Researcher: The target is a DUF1398 domain-containing protein from Pseudomonas, possibly just one domain of it: MNKSLPEYSYKDYLLANKDGLSRFDYFYMVRTSLGLHDDVAMTVVALFNPTLFVREGGYFVEENFTQDRYDQTVAQGIAPLEIPGWLNMIEITSLLGDIGYDEAAELGALIRDCWNTKLNRQFPDSGFEARLVLEDDLGEVWVTLCKQ

The starting binder is a nanobody: QVQLVESGGGLVQAGGSLRLSCAASGRTFVLLSIGWFRQAPGKEREFVAAINGYGESTYYADSVKGRFTISRDNAKNTVYLQMNSLKPEDTAVYYCAAIRFQSRHYARPERYRYWGQGTQVTVSS

In silico complex, binder last:
Amino acid sequence: MNKSLPEYSYKDYLLANKDGLSRFDYFYMVRTSLGLHDDVAMTVVALFNPTLFVREGGYFVEENFTQDRYDQTVAQGIAPLEIPGWLNMIEITSLLGDIGYDEAAELGALIRDCWNTKLNRQFPDSGFEARLVLEDDLGEVWVTLCKQ
Amino acid sequence: QVQLVESGGGLVQAGGSLRLSCAASGRTFVLLSIGWFRQAPGKEREFVAAINGYGESTYYADSVKGRFTISRDNAKNTVYLQMNSLKPEDTAVYYCAAIRFQSRHYARPERYRYWGQGTQVTVSS
């Protein structure tokens, strides 16, 4: 689906305002004037700083977790330590409408590094890691948190 | 690796019904988004219906809405396509296809990684 908002970019903002306005000035204007819901903004924050929890020895990203999906993976017979790698999986190439594969890989690497930092600080020696998954033949970039 | 096998095709009179099955191998069936595509001679494959991973959403081509129903049985690792009120224009080889996880591109055959061999459906007038 195409965007419902005008294609008002940071470059458009700079041209209209002529002086060294910051990226954060643009974000503030877009959020207040064009109706970006707070939940969307807070979800982007959570993407880089997820809430981690432990279940059955596995480490999960709360923001991508549902009990129904977990129960279905258990009923399917997926090994408990493999379940997090599937449930934590997010597709980076679908996060932004116009993001290309190379840009998605750079963003995914940043997210992967943020998740690893959070994991290692909160749960040292977990035996888990955040992993960048590159599906070159499909043009897809994913990040997950899974057993080493 | 996921392997898919279609069954249930055949010859049926217009107005009749058929149920296609797509059996999937492997322990990750619950994660699969499964789509049905069909291809008549000399035409491109076209989207028919899809069911996303965990069974959370279903989608249909306009040409089959109200006549076809997609469903899944996770215990049997199988997706079904119930086809009612069949028309001669439904005649085609029907393929099931799969990708892991949810995909917003459910109607694009190039986004599916795994494909079955196809099953022939022939609707006589």
């Amino acid at each position: 689906m195409n965007k419902s908002l005008p294609e008002y970019s940071y470059k458009d903002y700079l041209l209209a305002n002529k002086d060294g306005l910051s990226r954060f000035d643009y974000f503030y204007m877009v959020r207040t004037s064009l109706g970006l819901h707070d939940d969307v903004a807070m979800t982007v924050v959570a993407l880089f700083n997820p809430t981690l929890f432990v279940r059955e020895g596995g480490y999960f990203v709360e923001e991508n977790f549902t009990q129904d999906r977990y129960d279905q993976t258990v009923a399917q017979g997926i090994a408990p330590l493999e379940i997090p790698g599937w449930l934590n999986m997010i597709e980076i190439t679908s996060l932004l409408g116009d993001i290309g594969y190379d840009e998605a890989a750079e963003l995914g690497a940043l997210i992967r590094d943020c998740w690893n930092t959070k994991l290692n600080r909160q749960f040292p020696d977990s035996g888990f890691e955040a992993r960048l998954v590159l599906e070159d033949d499909l043009g897809e970039v994913w990040v997950t948190l899974c057993k080493q | 690796q996921v392997q898919l096998v279609e069954s249930g095709g055949g010859l049926v009179q217009a107005g009749g019904s058929l149920r296609l099955s797509c059996a999937a191998s492997g322990r990750t069936f619950v994660l699969l988004s499964i789509g049905w595509f069909r291809q008549a001679p000399g035409k491109e494959r076209e989207f028919v219906a899809a069911i996303n991973g965990y069974g959370e959403s279903t989608y249909y081509a306009d040409s089959v809405k109200g006549r076809f129903t997609i469903s899944r049985d996770n215990a049997k690792n199988t997706v079904y396509l119930q086809m009612n009120s069949l028309k001669p224009e439904d005649t085609a080889v029907y393929y099931c296809a799969a990708i892991r996880f949810q995909s917003r591109h459910y109607a694009r055959p190039e986004r599916y990684r795994y494909w079955g061999q196809g099953t022939q459906v022939t609707v006589s007038s």

Where does it sit?

Modeller: Its CDR1 and CDR2 loops lie against a helical patch around target Arg69, Gln72, Gln76 and Trp86. CDR3 reaches Met89, Trp142 and the acidic Glu135, Asp137 and Glu140. Numbering is sequential along each chain, rather than following an antibody scheme. Every structure and binding outcome here is a prediction, with nothing measured.

Researcher: What does V30S+R113F do to the binder?

Modeller: Val30 in CDR1 rests on target Gln72, Thr73 and Gln76, while Arg113 in CDR3 forms salt bridges with Glu135 and Asp137. The design ranks far lower than the start and has no reliable pose. Losing nonpolar packing or charge pairing could be responsible, but the two are not separated.

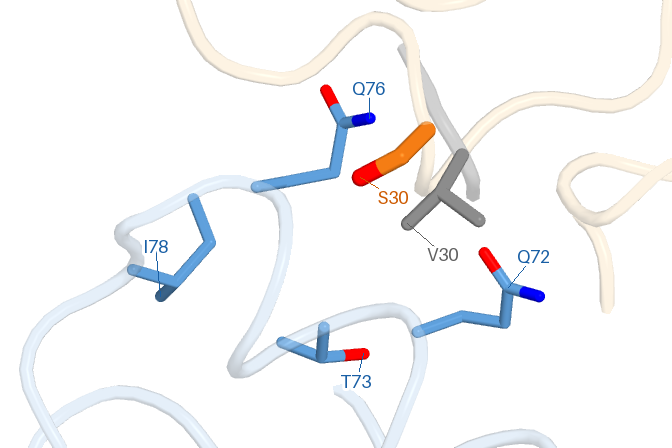
V30S near target Gln72, Thr73, Gln76 and Ile78, with the old side chain gray, the new one orange and target residues blue. In every panel, a dashed line is a polar contact in that particular model; the text follows the consensus of the predictions, so the two can differ.

Researcher: And F29L?

Modeller: The binder's Phe29 only grazes target Gln76. Leucine is predicted to be very harmful, leaving the placement uncertain. So small a contact doesn't explain that; perhaps the ring supports the shape of CDR1.

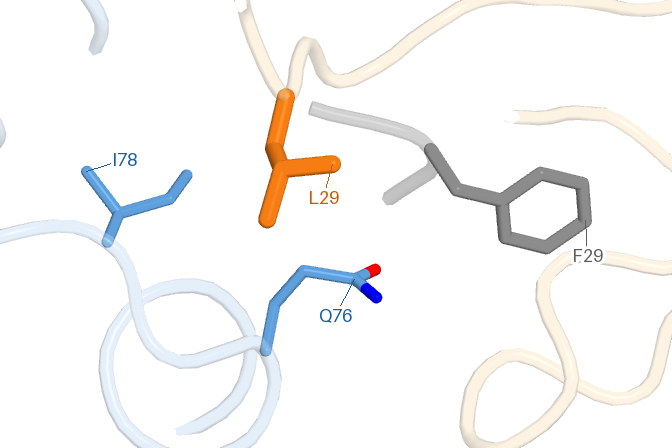
F29L, laid onto the earlier pose, near target Gln76 and Ile78.

Researcher: What about T28I next door?

Modeller: Thr28 leans on target Trp86. The substitution is predicted to be harmless but no help, so it is not kept. Isoleucine meets the same ring while binder Arg100 loses it, so the extra nonpolar surface apparently brings no net gain.

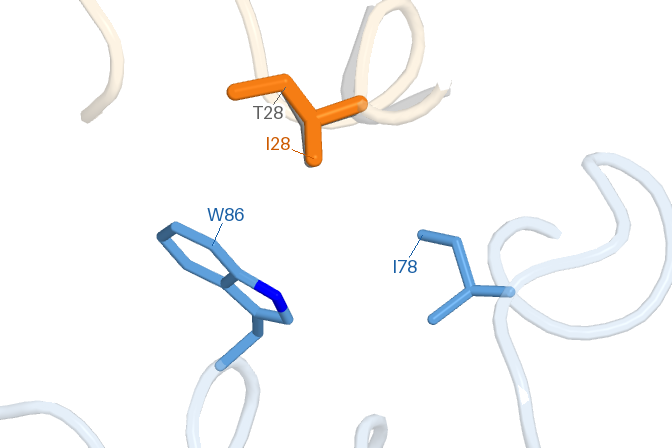
T28I beside target Ile78 and Trp86.

Researcher: How does Q102D fare in CDR3?

Modeller: Gln102 brushes target Arg69 and Trp142. The design ranks about level, and the start remains the best design so far. Aspartate just skims Glu91 and Trp142, forming no salt bridge with Arg69, which may be why its charge earns nothing.

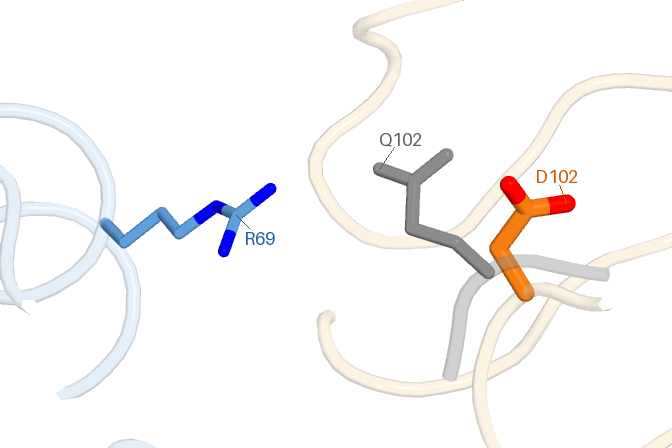
Q102D near target Arg69.

Researcher: And Y54L+Q102N?

Modeller: Alongside Gln102's light contacts, Tyr54 in CDR2 lies against target Arg69 and Gln72, with a backbone hydrogen bond to the latter. The pair is predicted to bind more tightly and becomes the best design so far. Leu54 loses that bond but adds Thr73, and Asn102 hydrogen-bonds to Arg69. Binder Leu31 and Arg100 gain packing, while Val30 loses some and Glu56 gives up its salt bridge to Arg69. Either substitution could account for the improvement.

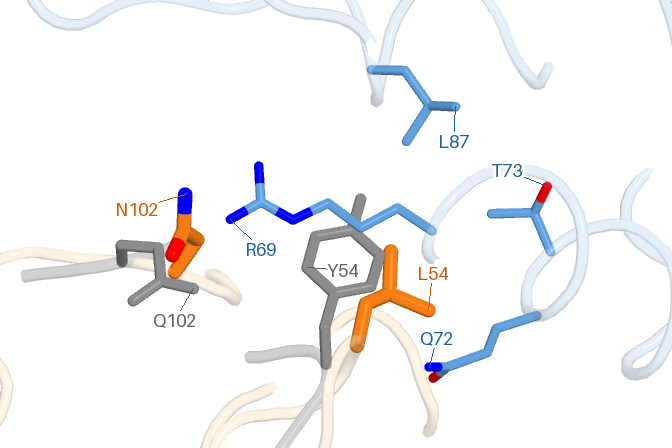
Y54L+Q102N with target Arg69, Gln72, Thr73 and Leu87.

Researcher: On that background, what does R27W+R111I do?

Modeller: Arg27 in CDR1 has no lasting target contact, whereas Arg111 in CDR3 pairs with target Glu91 and Glu140. This design ranks far lower, with no dependable pose. Isoleucine cannot form those salt bridges, a plausible cause, though the tryptophan may contribute.

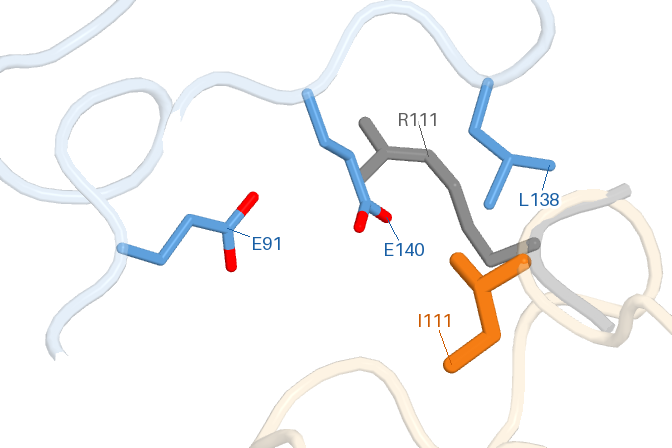
R111I, laid onto the earlier pose, near target Glu91, Leu138 and Glu140.

Researcher: And R27H+R111I?

Modeller: The same two arginines are replaced, one free and one paired with the glutamates. Again the design ranks far lower and cannot be placed with confidence. Suspicion falls on the shared R111I, although both designs also remove Arg27.

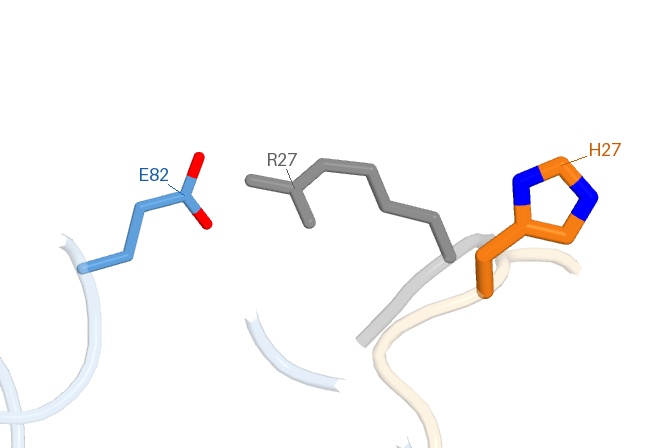
R27H, laid onto the earlier pose, with target Glu82.

Researcher: What happens with L31I+L54M?

Modeller: Binder Leu31 sits against target Ile78 and Trp86, and Leu54 against Arg69, Gln72 and Thr73. Together the substitutions are predicted to be very harmful, and no convincing pose emerges. Both remain nonpolar, so shape may matter: isoleucine branches nearer the backbone, and methionine is longer and more flexible. Neither can be singled out.

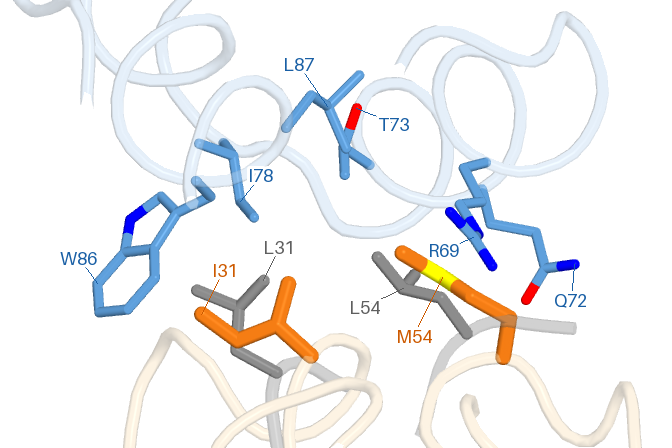
L31I+L54M among target Arg69, Gln72, Thr73, Ile78, Trp86 and Leu87.

Researcher: What about R111K?

Modeller: Arg111 bridges target Glu91 and Glu140. With lysine, the design is predicted to bind more tightly and is now the best design so far. Lys111 keeps the Glu140 salt bridge, lets go of Glu91 and hydrogen-bonds to the backbone of Leu138. Its compact charged tip probably suits that spot while still complementing the acidic surface.

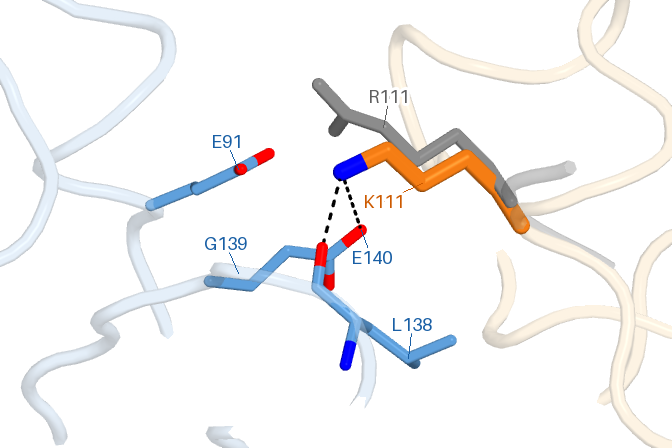
R111K with target Glu91, Leu138, Gly139 and Glu140.

Researcher: And L54F on top of that?

Modeller: Leu54 covers target Arg69, Gln72 and Thr73. Phenylalanine ranks higher, making this the best design so far. It keeps those contacts, reaches Leu87 and restores the backbone hydrogen bond to Gln72. Binder Val30 also regains Thr73 and its backbone bond to Gln76, though Phe101 leaves Trp86. The flat ring seems to fill this space more completely.

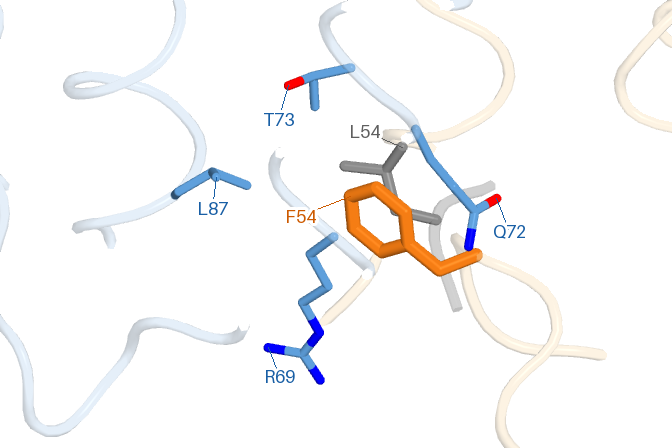
L54F among target Arg69, Gln72, Thr73 and Leu87.

Researcher: How does R27S+R113V compare?

Modeller: Binder Arg27 now hydrogen-bonds to the backbone of target Gly77, and Arg113 pairs with Glu135 and Asp137 while resting on Leu138. The prediction is that this design binds more weakly. Ser27 holds no steady contact, Val113 hardly reaches Leu138, and CDR1 contacts shift around Gln76. The lost salt bridges are a likely cost, but Arg27's bond goes too.

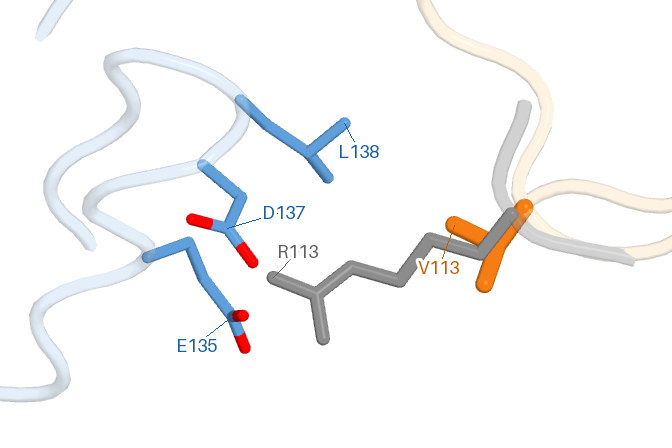
R113V near target Glu135, Asp137 and Leu138.

Researcher: What does F54I do?

Modeller: Phe54 spans target Arg69, Gln72, Thr73 and Leu87. Isoleucine ranks lower. It retains only Arg69, and the backbone hydrogen bonds from binder positions 54 and 30 disappear. A shorter side chain, branched near the backbone, probably cannot cover the patch.

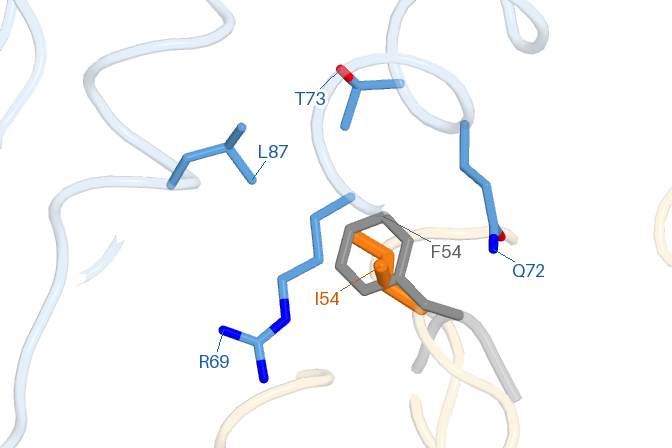
F54I with target Arg69, Gln72, Thr73 and Leu87.

Researcher: And F54W?

Modeller: This replaces the same ring, with its packing and its backbone bond to target Gln72. The design is predicted to bind much more weakly. Tryptophan touches the same residues, but that bond is lost, as is the one from binder Asn77 to target Gln76. The larger ring may push its neighbours out of position.

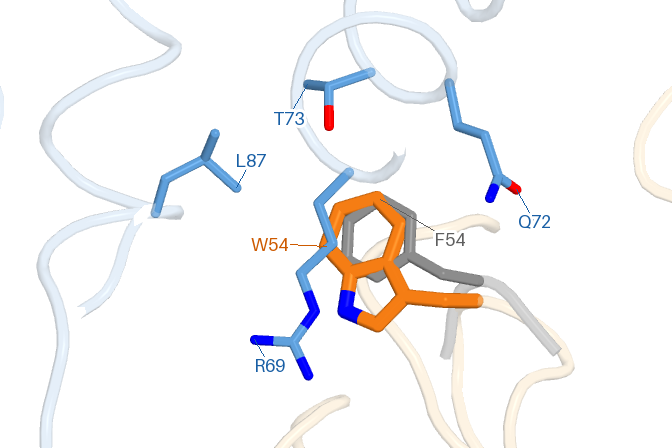
F54W with target Arg69, Gln72, Thr73 and Leu87.

Researcher: What about V30Q+L31W?

Modeller: Val30 lies along target Gln72, Thr73 and Gln76, bonding to Gln76 through its backbone, and Leu31 meets Ile78 and Trp86. The pair ranks far lower. Trp31 adds Thr73 and Leu87, but Gln30 touches only Ile78, and both Val30's and Asn77's bonds to Gln76 vanish. Added bulk may displace CDR1, though either substitution could be responsible.

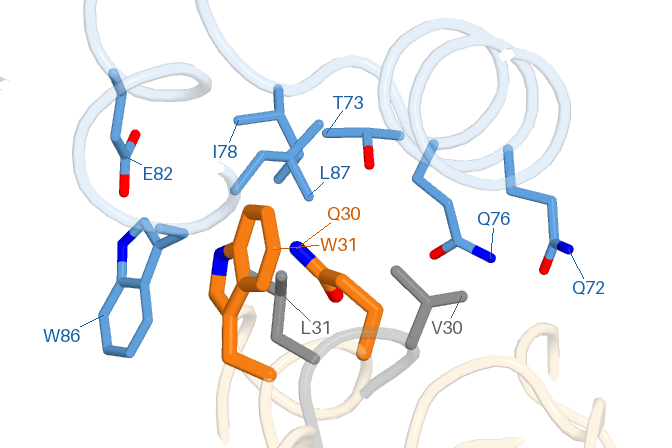
V30Q+L31W among target Gln72, Thr73, Gln76, Ile78, Trp86 and Leu87.

Researcher: And R113G?

Modeller: Arg113 engages target Glu135, Asp137 and Leu138. Glycine is predicted to be harmful and makes no stable contact. This isolates position 113 and suggests that its charge and reach matter, consistent with the valine and phenylalanine designs, although glycine may also loosen the loop.

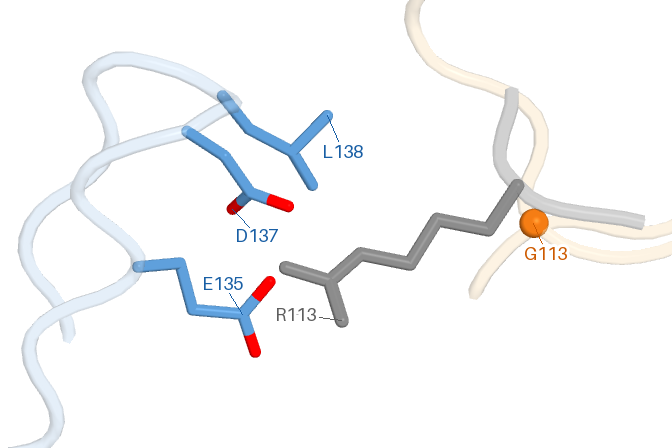
R113G near target Glu135, Asp137 and Leu138.

Researcher: Which design comes out best overall?

Modeller: The one carrying Y54F+Q102N+R111K relative to the start. It ranks far higher than the starting nanobody, and its predicted interface is confident.

Its sequence is: QVQLVESGGGLVQAGGSLRLSCAASGRTFVLLSIGWFRQAPGKEREFVAAINGFGESTYYADSVKGRFTISRDNAKNTVYLQMNSLKPEDTAVYYCAAIRFNSRHYARPEKYRYWGQGTQVTVSS

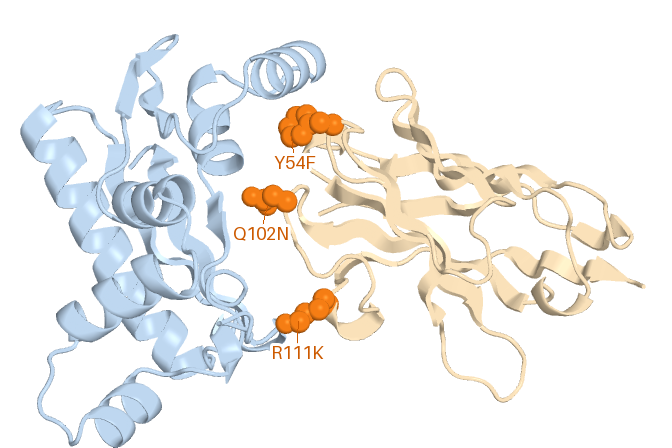
The final complex, with the target pale blue, the binder pale orange and side chains that differ from the start as orange spheres.

Researcher: What does this target want from a binder?

Modeller: On the helical patch, the predictions favor phenylalanine at binder position 54, against target Arg69, Gln72, Thr73 and Leu87, over leucine, isoleucine or tryptophan. They favor keeping Phe29 and the modestly sized, nonpolar Val30 and Leu31, along with the hydrogen bonds to target Gln72 and Gln76.

In CDR3, they favor positive charges facing the acidic residues: Lys111 at target Glu140, and Arg113 at Glu135 and Asp137. Binder Arg100 and Phe101 add packing, and Asn102 ends up bonded to the backbone of target Met89, though its own contribution is never isolated.

Avoid removing the charges at 111 and 113, crowding positions 30, 31 and 54, or assuming that a residue with little target contact, such as Phe29, is free to change.